Edits to a nanobody against a RelE/StbE family toxin

The target was a type II toxin-antitoxin mRNA interferase of the RelE/StbE family, from Labrys, possibly a single domain of that protein.

Target sequence: MQVRWTTPALSDIEHIHAWHKPHSEHDAAKLVSRLRERAESLAALPKQGRPGRVAGTRELTVSGTSYLILYRLRGDYVDLLRVLHTRQQWPLKS

Starting nanobody sequence: QVQLQESGGGLVQPGGSLRLSCAASGTIASIKVMGWYRQAPGKERELVASIDIFGMGMYAESVEGRFTISRDNVKNTLYLQMNSLKPEDTAMYYCRDLRKDSWGQGTQVTVSS

This is the structural model for those sequences.
């Protein structure tokens, strides 16, 4: 299958990087690289995530991090919807 | 170059609330990540909250559940709602475009019994 990054998911990666960069630019880069690698692995193993909180979505927890990948399967595509902290509220209230 | 000006600080009792504002001289609609830092005397600045263009907020563990960041792209203003304030929240608070290296003058928050 082919992985597609939505604009919100790319923004989430950028936000995560900006959040961690002041503590350690090196660790922020490593975290983002790991998140991107796990997201791209969905091309080969699209069902590795669990059914998500929102109907029609799936969630992949990224081991060794506090983040998960929210995605959706559409034909031959894996649409990456968001990259969320595991303690973040989703969907947003009100 | 957008200029940012903080306001809304003050003296408040523990358990009280304040709402900080960050007024921009121009549009913030294209600013990808904005946030609030704070600095107590003798300490390094720390990022306490940030928000992306889609309204998704991130929070330091020390303020999660008590602080809420928001942005209003019509008024070009960033907000920080601070509830259940504690003495350890006493600091100068700064708003910032996290992708730029520029700082405002800040607004003082003092939480004292």
């Amino acid at each position: 299958m082919q992985v597609r990054w939505t604009t919100p998911a790319l923004s989430d990666i950028e936000h995560i990087h900006a959040w961690h960069k002041p503590h350690s630019e090196h660790d922020a880069a490593k975290l983002v690289s790991r998140l991107r690698e796990r997201a791209e692995s969905l091309a080969a193993l699209p069902k590795q995530g669990r059914p998500g909180r929102v109907a029609g979505t799936r969630e992949l927890t990224v081991s060794g991090t506090s983040y998960l990948i929210l995605y959706r399967l559409r034909g031959d595509y894996v649409d990456l919807l968001r990259v969320l902290h595991t303690r973040q509220q989703w969907p947003l209230k009100s | 170059q957008v200029q940012l000006q903080e306001s809304g600080g003050g003296l408040v009792q523990p358990g009280g609330s304040l709402r900080l504002s960050c007024a921009a001289s121009g549009t913030i609609a294209s600013i990808k990540v904005m946030g609030w830092y704070r600095q107590a005397p003798g300490k390094e600045r720390e990022l306490v909250a940030s928000i992306d263009i889609f309204g998704m907020g991130m929070y330091a563990e020390s303020v999660e559940g008590r602080f809420t960041i928001s942005r209003d792209n019509v008024k070009n203003t960033l907000y920080l709602q601070m509830n259940s304030l504690k003495p350890e929240d006493t600091a100068m608070y700064y708003c910032r475009d996290l992708r730029k290296d520029s700082w405002g003058q800040g607004t003082q928050v003092t939480v004292s019994s």

The target site comprised a helical face running from T7 to P22, strand residues Y67 and R82 to H85, and loop residues R87, Q88 and L92. Numbering is sequential along each chain and follows no antibody scheme. All structures and outcomes were computed, and none was tested experimentally.

In the starting model, the binder's CDR2 made most of the contacts. Binder residues V33, S50, D52 and M58 gathered around target H15, while L47, S50 and M58 lay against target W19. Binder K32 and D52 formed salt bridges with target E14 and R82, respectively. Each step edited the best design so far, called the template, and was compared with it.

Step 1. V33L with S50Q was predicted to be a large regression from the template. In CDR1, V33 had rested against target H15, and in CDR2, S50 had hydrogen-bonded to H15 while lying against W19. The variant could not be placed reliably on the target. Larger side chains may have crowded this spot, but the edits were not separated.

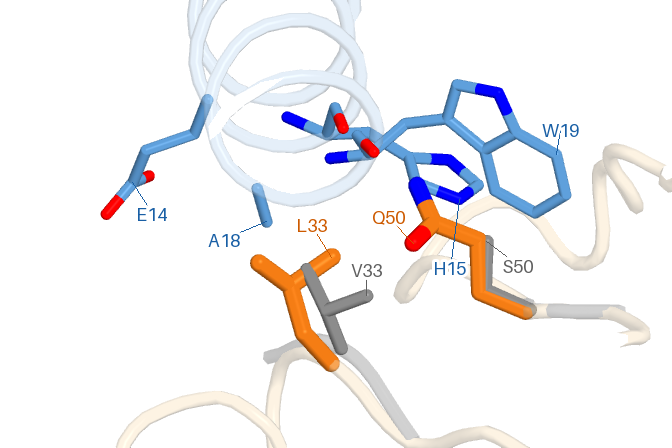
S50Q and V33L near target E14, H15, A18 and W19, overlaid on the template's pose, with old side chains gray, new ones orange and target residues blue. Dashes in these pictures mark polar contacts in a single prediction; a bond that most other predictions lack is treated as absent in the text.

Step 2. Swapping in S50V and G55V gave a much weaker predicted binder, with no dependable binding geometry. Valine has no hydroxyl to maintain the bond from S50 to target H15. It could also have strained the CDR2 backbone at G55, which had only grazed target L92.

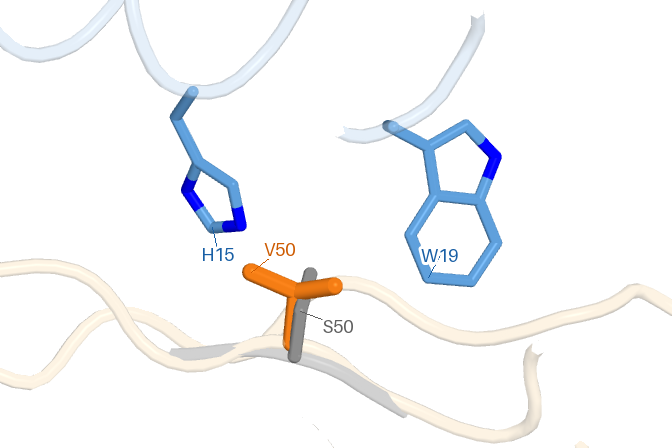
S50V near target H15 and W19, overlaid on the template's pose.

Step 3. I53L with G57T, both in CDR2, seemed to enhance predicted affinity, and the variant became the template. I53 had brushed target S11, whereas L53 made no consistent contact. G57 had formed a backbone hydrogen bond to target Q88, whereas T57 only skimmed Q88 and H15. These contacts did not explain the gain.

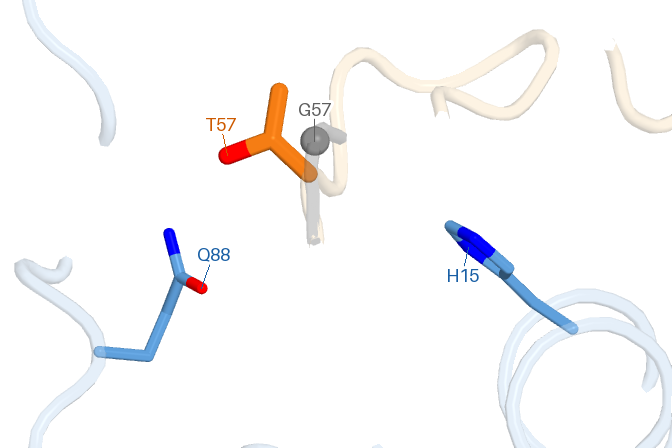
G57T near target H15 and Q88.

Step 4. V33I with F54Y was a predicted improvement on the template and was carried forward. I33 extended the contact with target H15 to neighboring E14. In CDR2, Y54 kept its aromatic ring against target T7, P8 and S11 and added a hydrogen bond to R82 involving backbone atoms. Meanwhile, binder D52 switched its hydrogen bond from target S11 to H15, and binder R99 lost a salt bridge with E14. Fuller coverage of the helix and the added bond plausibly helped, although neither edit could be credited alone.

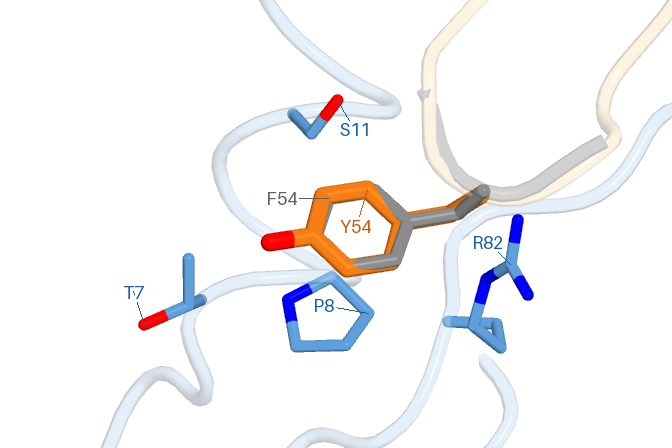
F54Y near target T7, P8, S11 and R82.

Step 5. Introducing S50A alone left a much weaker predicted binder that could not be positioned with confidence. Serine had fitted against target H15 and W19 while hydrogen-bonding to H15. Alanine removes only the hydroxyl, so crowding was an unlikely cause. The result suggested that this bond anchored the interface, and that changing S50 could have sufficed for the losses in steps 1 and 2.

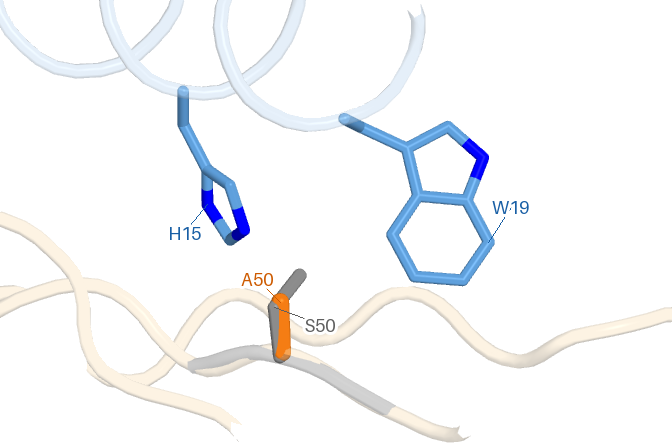
S50A near target H15 and W19, overlaid on the template's pose.

Step 6. I33S with T57H appeared to diminish predicted affinity sharply. S33 still met target H15 but no longer reached E14, while H57 touched H15 and Q88 as lightly as threonine had. Binder D52 lost its hydrogen bond to H15, and binder R99 regained its salt bridge with E14. Reduced nonpolar coverage at position 33 was a plausible cause, though a cost from H57 could not be excluded.

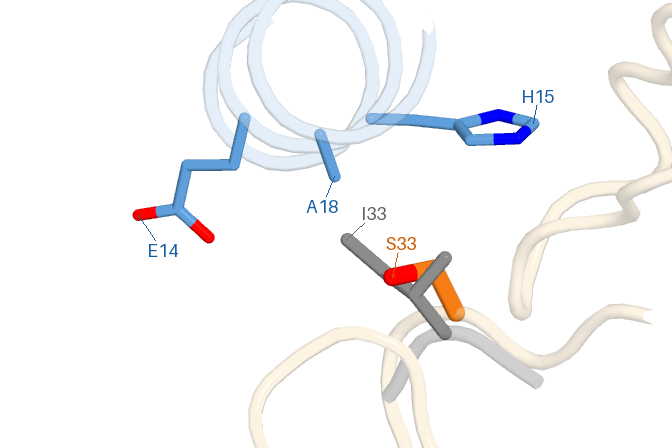
I33S near target E14, H15 and A18.

Step 7. D52R with Y59G, both in CDR2, was a large predicted regression, and no reliable complex emerged. D52 had contacted and hydrogen-bonded to target H15 but sat near the like charge of target D12. Y59 had only grazed target W19. Arginine might have complemented D12, but it may have been too long for the space. Replacing Y59 with glycine could also have loosened the binder.

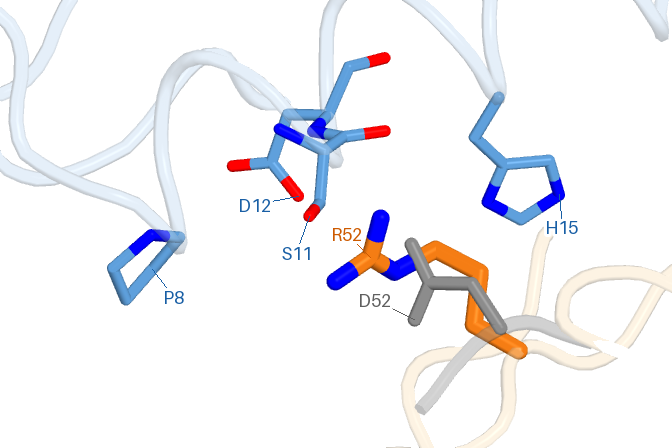
D52R near target P8, S11, D12 and H15.

Step 8. Swapping in I51T and D52R produced a much weaker predicted binder, again without a trustworthy placement. In CDR2, I51 had made only marginal contact with target H15. Arginine at position 52 was common to this step and the last, which pointed to its bulk or charge as the problem, although it was never tested alone.

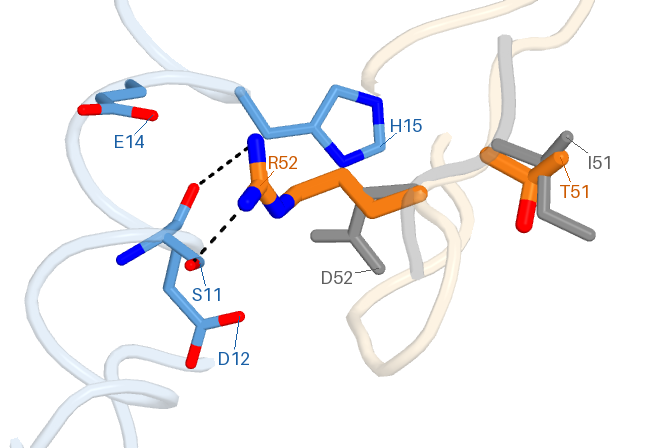
D52R and I51T near target S11, D12, E14 and H15.

Step 9. I33L with S50R seemed to reduce predicted affinity greatly, leaving the binding geometry uncertain. I33 had covered target E14 and H15, and S50 had bonded to H15 beside W19. Arginine, like glutamine, can form hydrogen bonds but was probably too long to reproduce that of serine. Leucine at position 33 appeared only alongside S50 edits, so its own effect remained unknown.

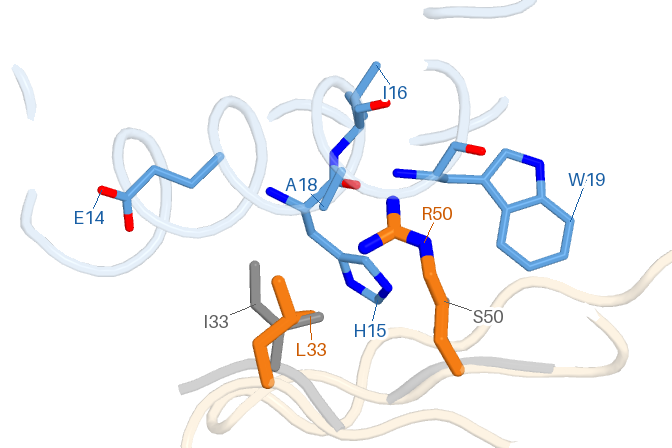
S50R and I33L near target E14, H15, I16, A18 and W19, overlaid on the template's pose.

Step 10. Y59L with L98T was predicted to be a regression from the template. L59 brushed target W19 as tyrosine had. In CDR3, L98 had rested against target A18, which the shorter, more polar T98 scarcely reached. Binder D52 moved its hydrogen bond from target H15 to S11, binder M56 lost contact with H15, and binder A60 gained contact with W19. Poorer packing at A18 may have contributed to the decline.

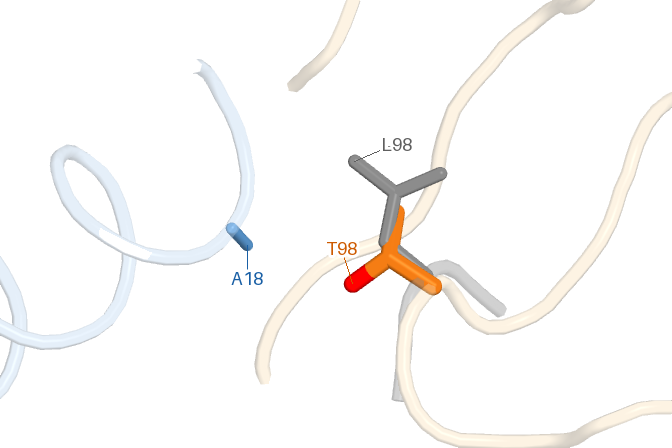
L98T near target A18.

Step 11. Substituting L98Y alone gave a weaker predicted binder. Tyrosine preserved the contact with target A18, and binder D52 gained a hydrogen bond to target S11, so the contacts offered no clear explanation. Together with step 10, the result suggested that leucine's size and aliphatic shape suited the small methyl group of A18.

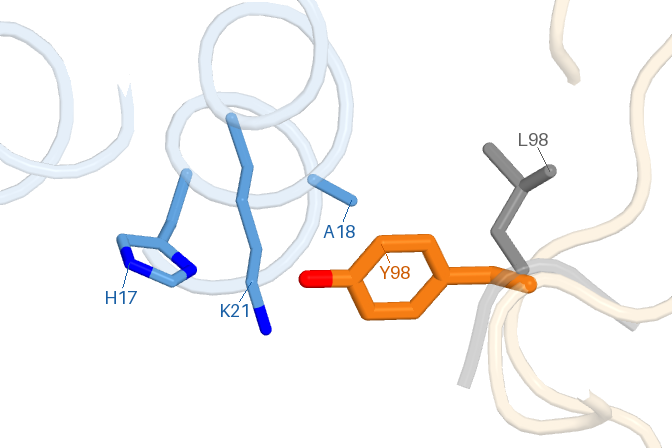
L98Y near target H17, A18 and K21.

Step 12. I31S with D52G appeared to enhance predicted affinity, and the pair entered the template. Position 31 in CDR1 made no consistent target contact before or after. Glycine at position 52 gave up the side-chain bond to target H15 and only grazed that residue, but it removed the negative charge near target D12. Binder M56 now reached target I16, binder M58 reached Y67, and binder T57 formed a backbone hydrogen bond to Q88. Less repulsion and less bulk probably let CDR2 settle closer, consistent with the losses seen with arginine, although I31S may also have contributed.

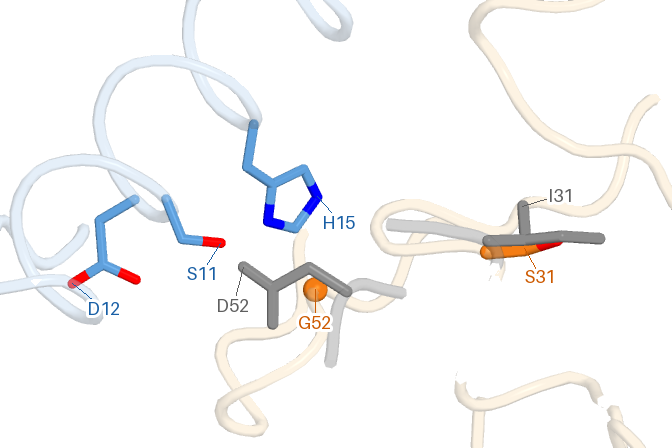
D52G and I31S near target S11, D12 and H15.

Step 13. K100S showed essentially no predicted change from the template and was not retained. Neither lysine nor serine at this CDR3 position engaged the target consistently, which probably explained why the charge was dispensable.

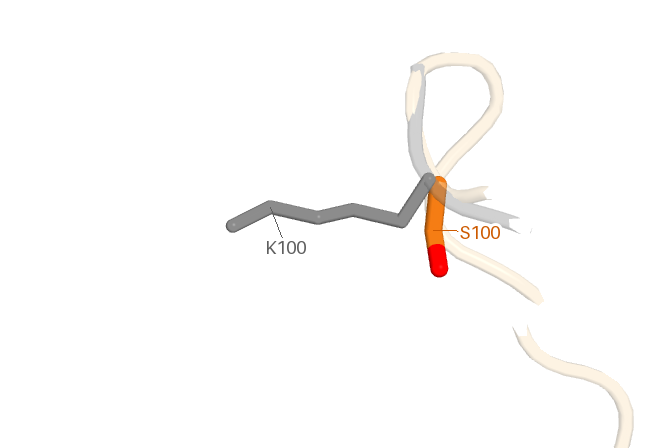
K100S, with no target residue close enough to be drawn.

Step 14. Swapping in G55Y yielded a predicted binder about as good as the template, which stayed in place. Glycine had skimmed target R82, Q88 and L92, and tyrosine skimmed only Q88 and L92. Binder K32 regained a salt bridge with target E14 without evident net benefit. Position 55 apparently had room for a ring but offered it little to grip.

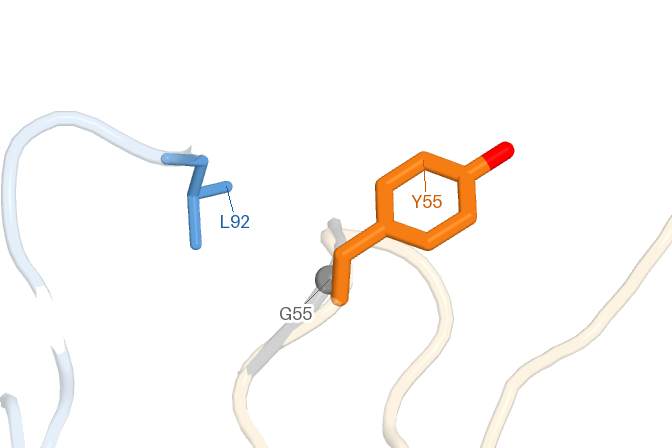
G55Y near target L92.

Step 15. A29I seemed to enhance predicted affinity and was carried forward. Neither side chain at this CDR1 position made sustained contact with the target. An indirect effect on loop shape was possible, but the contacts did not account for the gain.

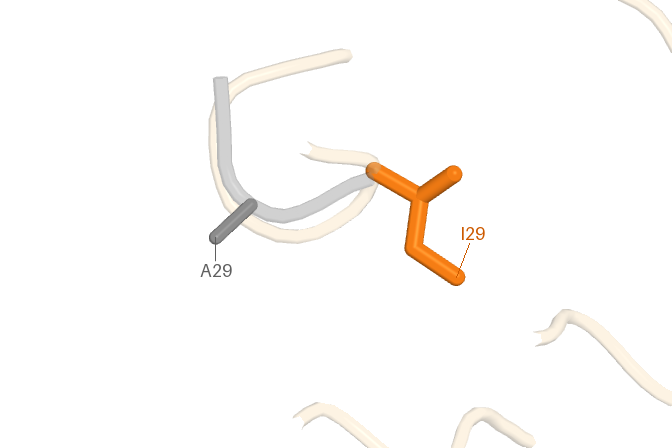
A29I, with the previous binder overlaid on the new pose and no target residue close enough to be drawn.

Step 16. G55R brought no appreciable predicted change from the template and was not adopted. Where glycine had made only glancing contacts, arginine lay against target L92 and hydrogen-bonded to the backbone of K93. These contacts with the target's tail may have been too peripheral to offset the cost of ordering a long side chain.

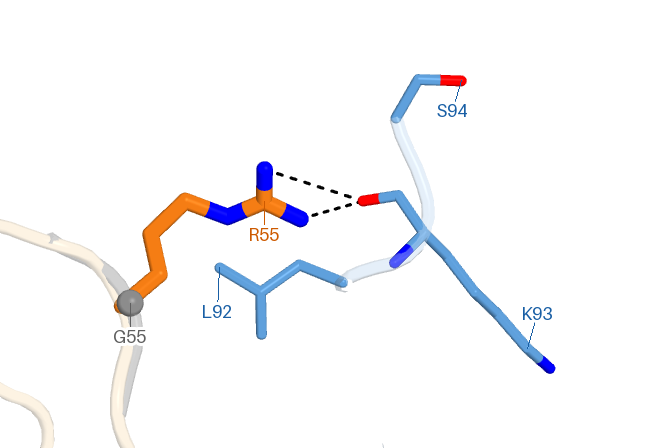
G55R near target L92, K93 and S94.

Step 17. Introducing R99K in CDR3 left an about equally good predicted binder, and R99 was kept. Both side chains formed a salt bridge with target E14, suggesting that either positive group served there.

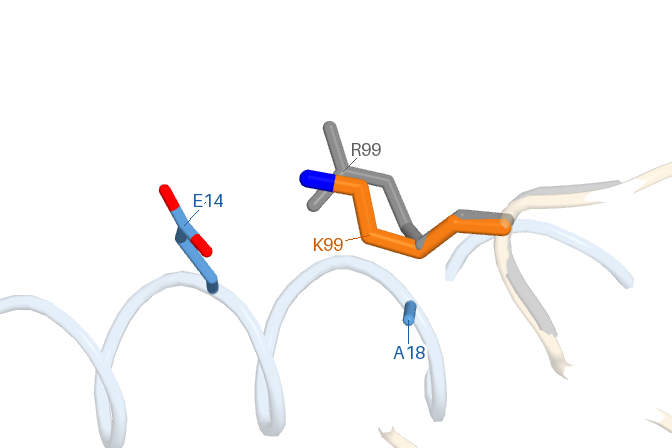
R99K near target E14 and A18.

The best design came from step 15 and carried A29I, I31S, V33I, D52G, I53L, F54Y and G57T. It was predicted to bind far better than the starting nanobody, with a confidently modelled interface.

Final nanobody sequence: QVQLQESGGGLVQPGGSLRLSCAASGTIISSKIMGWYRQAPGKERELVASIGLYGMTMYAESVEGRFTISRDNVKNTLYLQMNSLKPEDTAMYYCRDLRKDSWGQGTQVTVSS

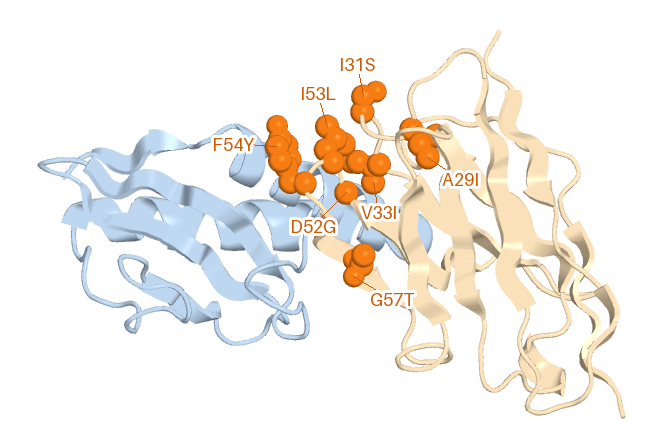
The final complex, with the target pale blue, the binder pale orange and side chains that differ from the start shown as orange spheres.

The predictions favored a binder fitted closely around target H15 and W19. Its clearest requirement was serine at position 50, whose small hydroxyl side chain bonded to H15. The favored design had glycine at 52, which in the final model made a backbone hydrogen bond to H15, isoleucine at 33 across E14, H15 and A18, and an aromatic ring at 54 against T7, P8 and S11. Nonpolar L47, M56 and M58, never varied, together covered target I16, W19, Y67 and L84, while binder T57 made a backbone bond to Q88. Leucine at 98 suited target A18, and either arginine or lysine at 99 paired with E14. Isoleucine at 29 was favored for reasons the contacts did not reveal.

The predictions argued against replacing S50 or putting tyrosine at 98. With less certainty, because the edits were paired, they also disfavored arginine or a negative charge at 52 near target D12, and small polar residues at 33 or 98. Positions 55 and 100 tolerated the single edits tried but offered no predicted gain.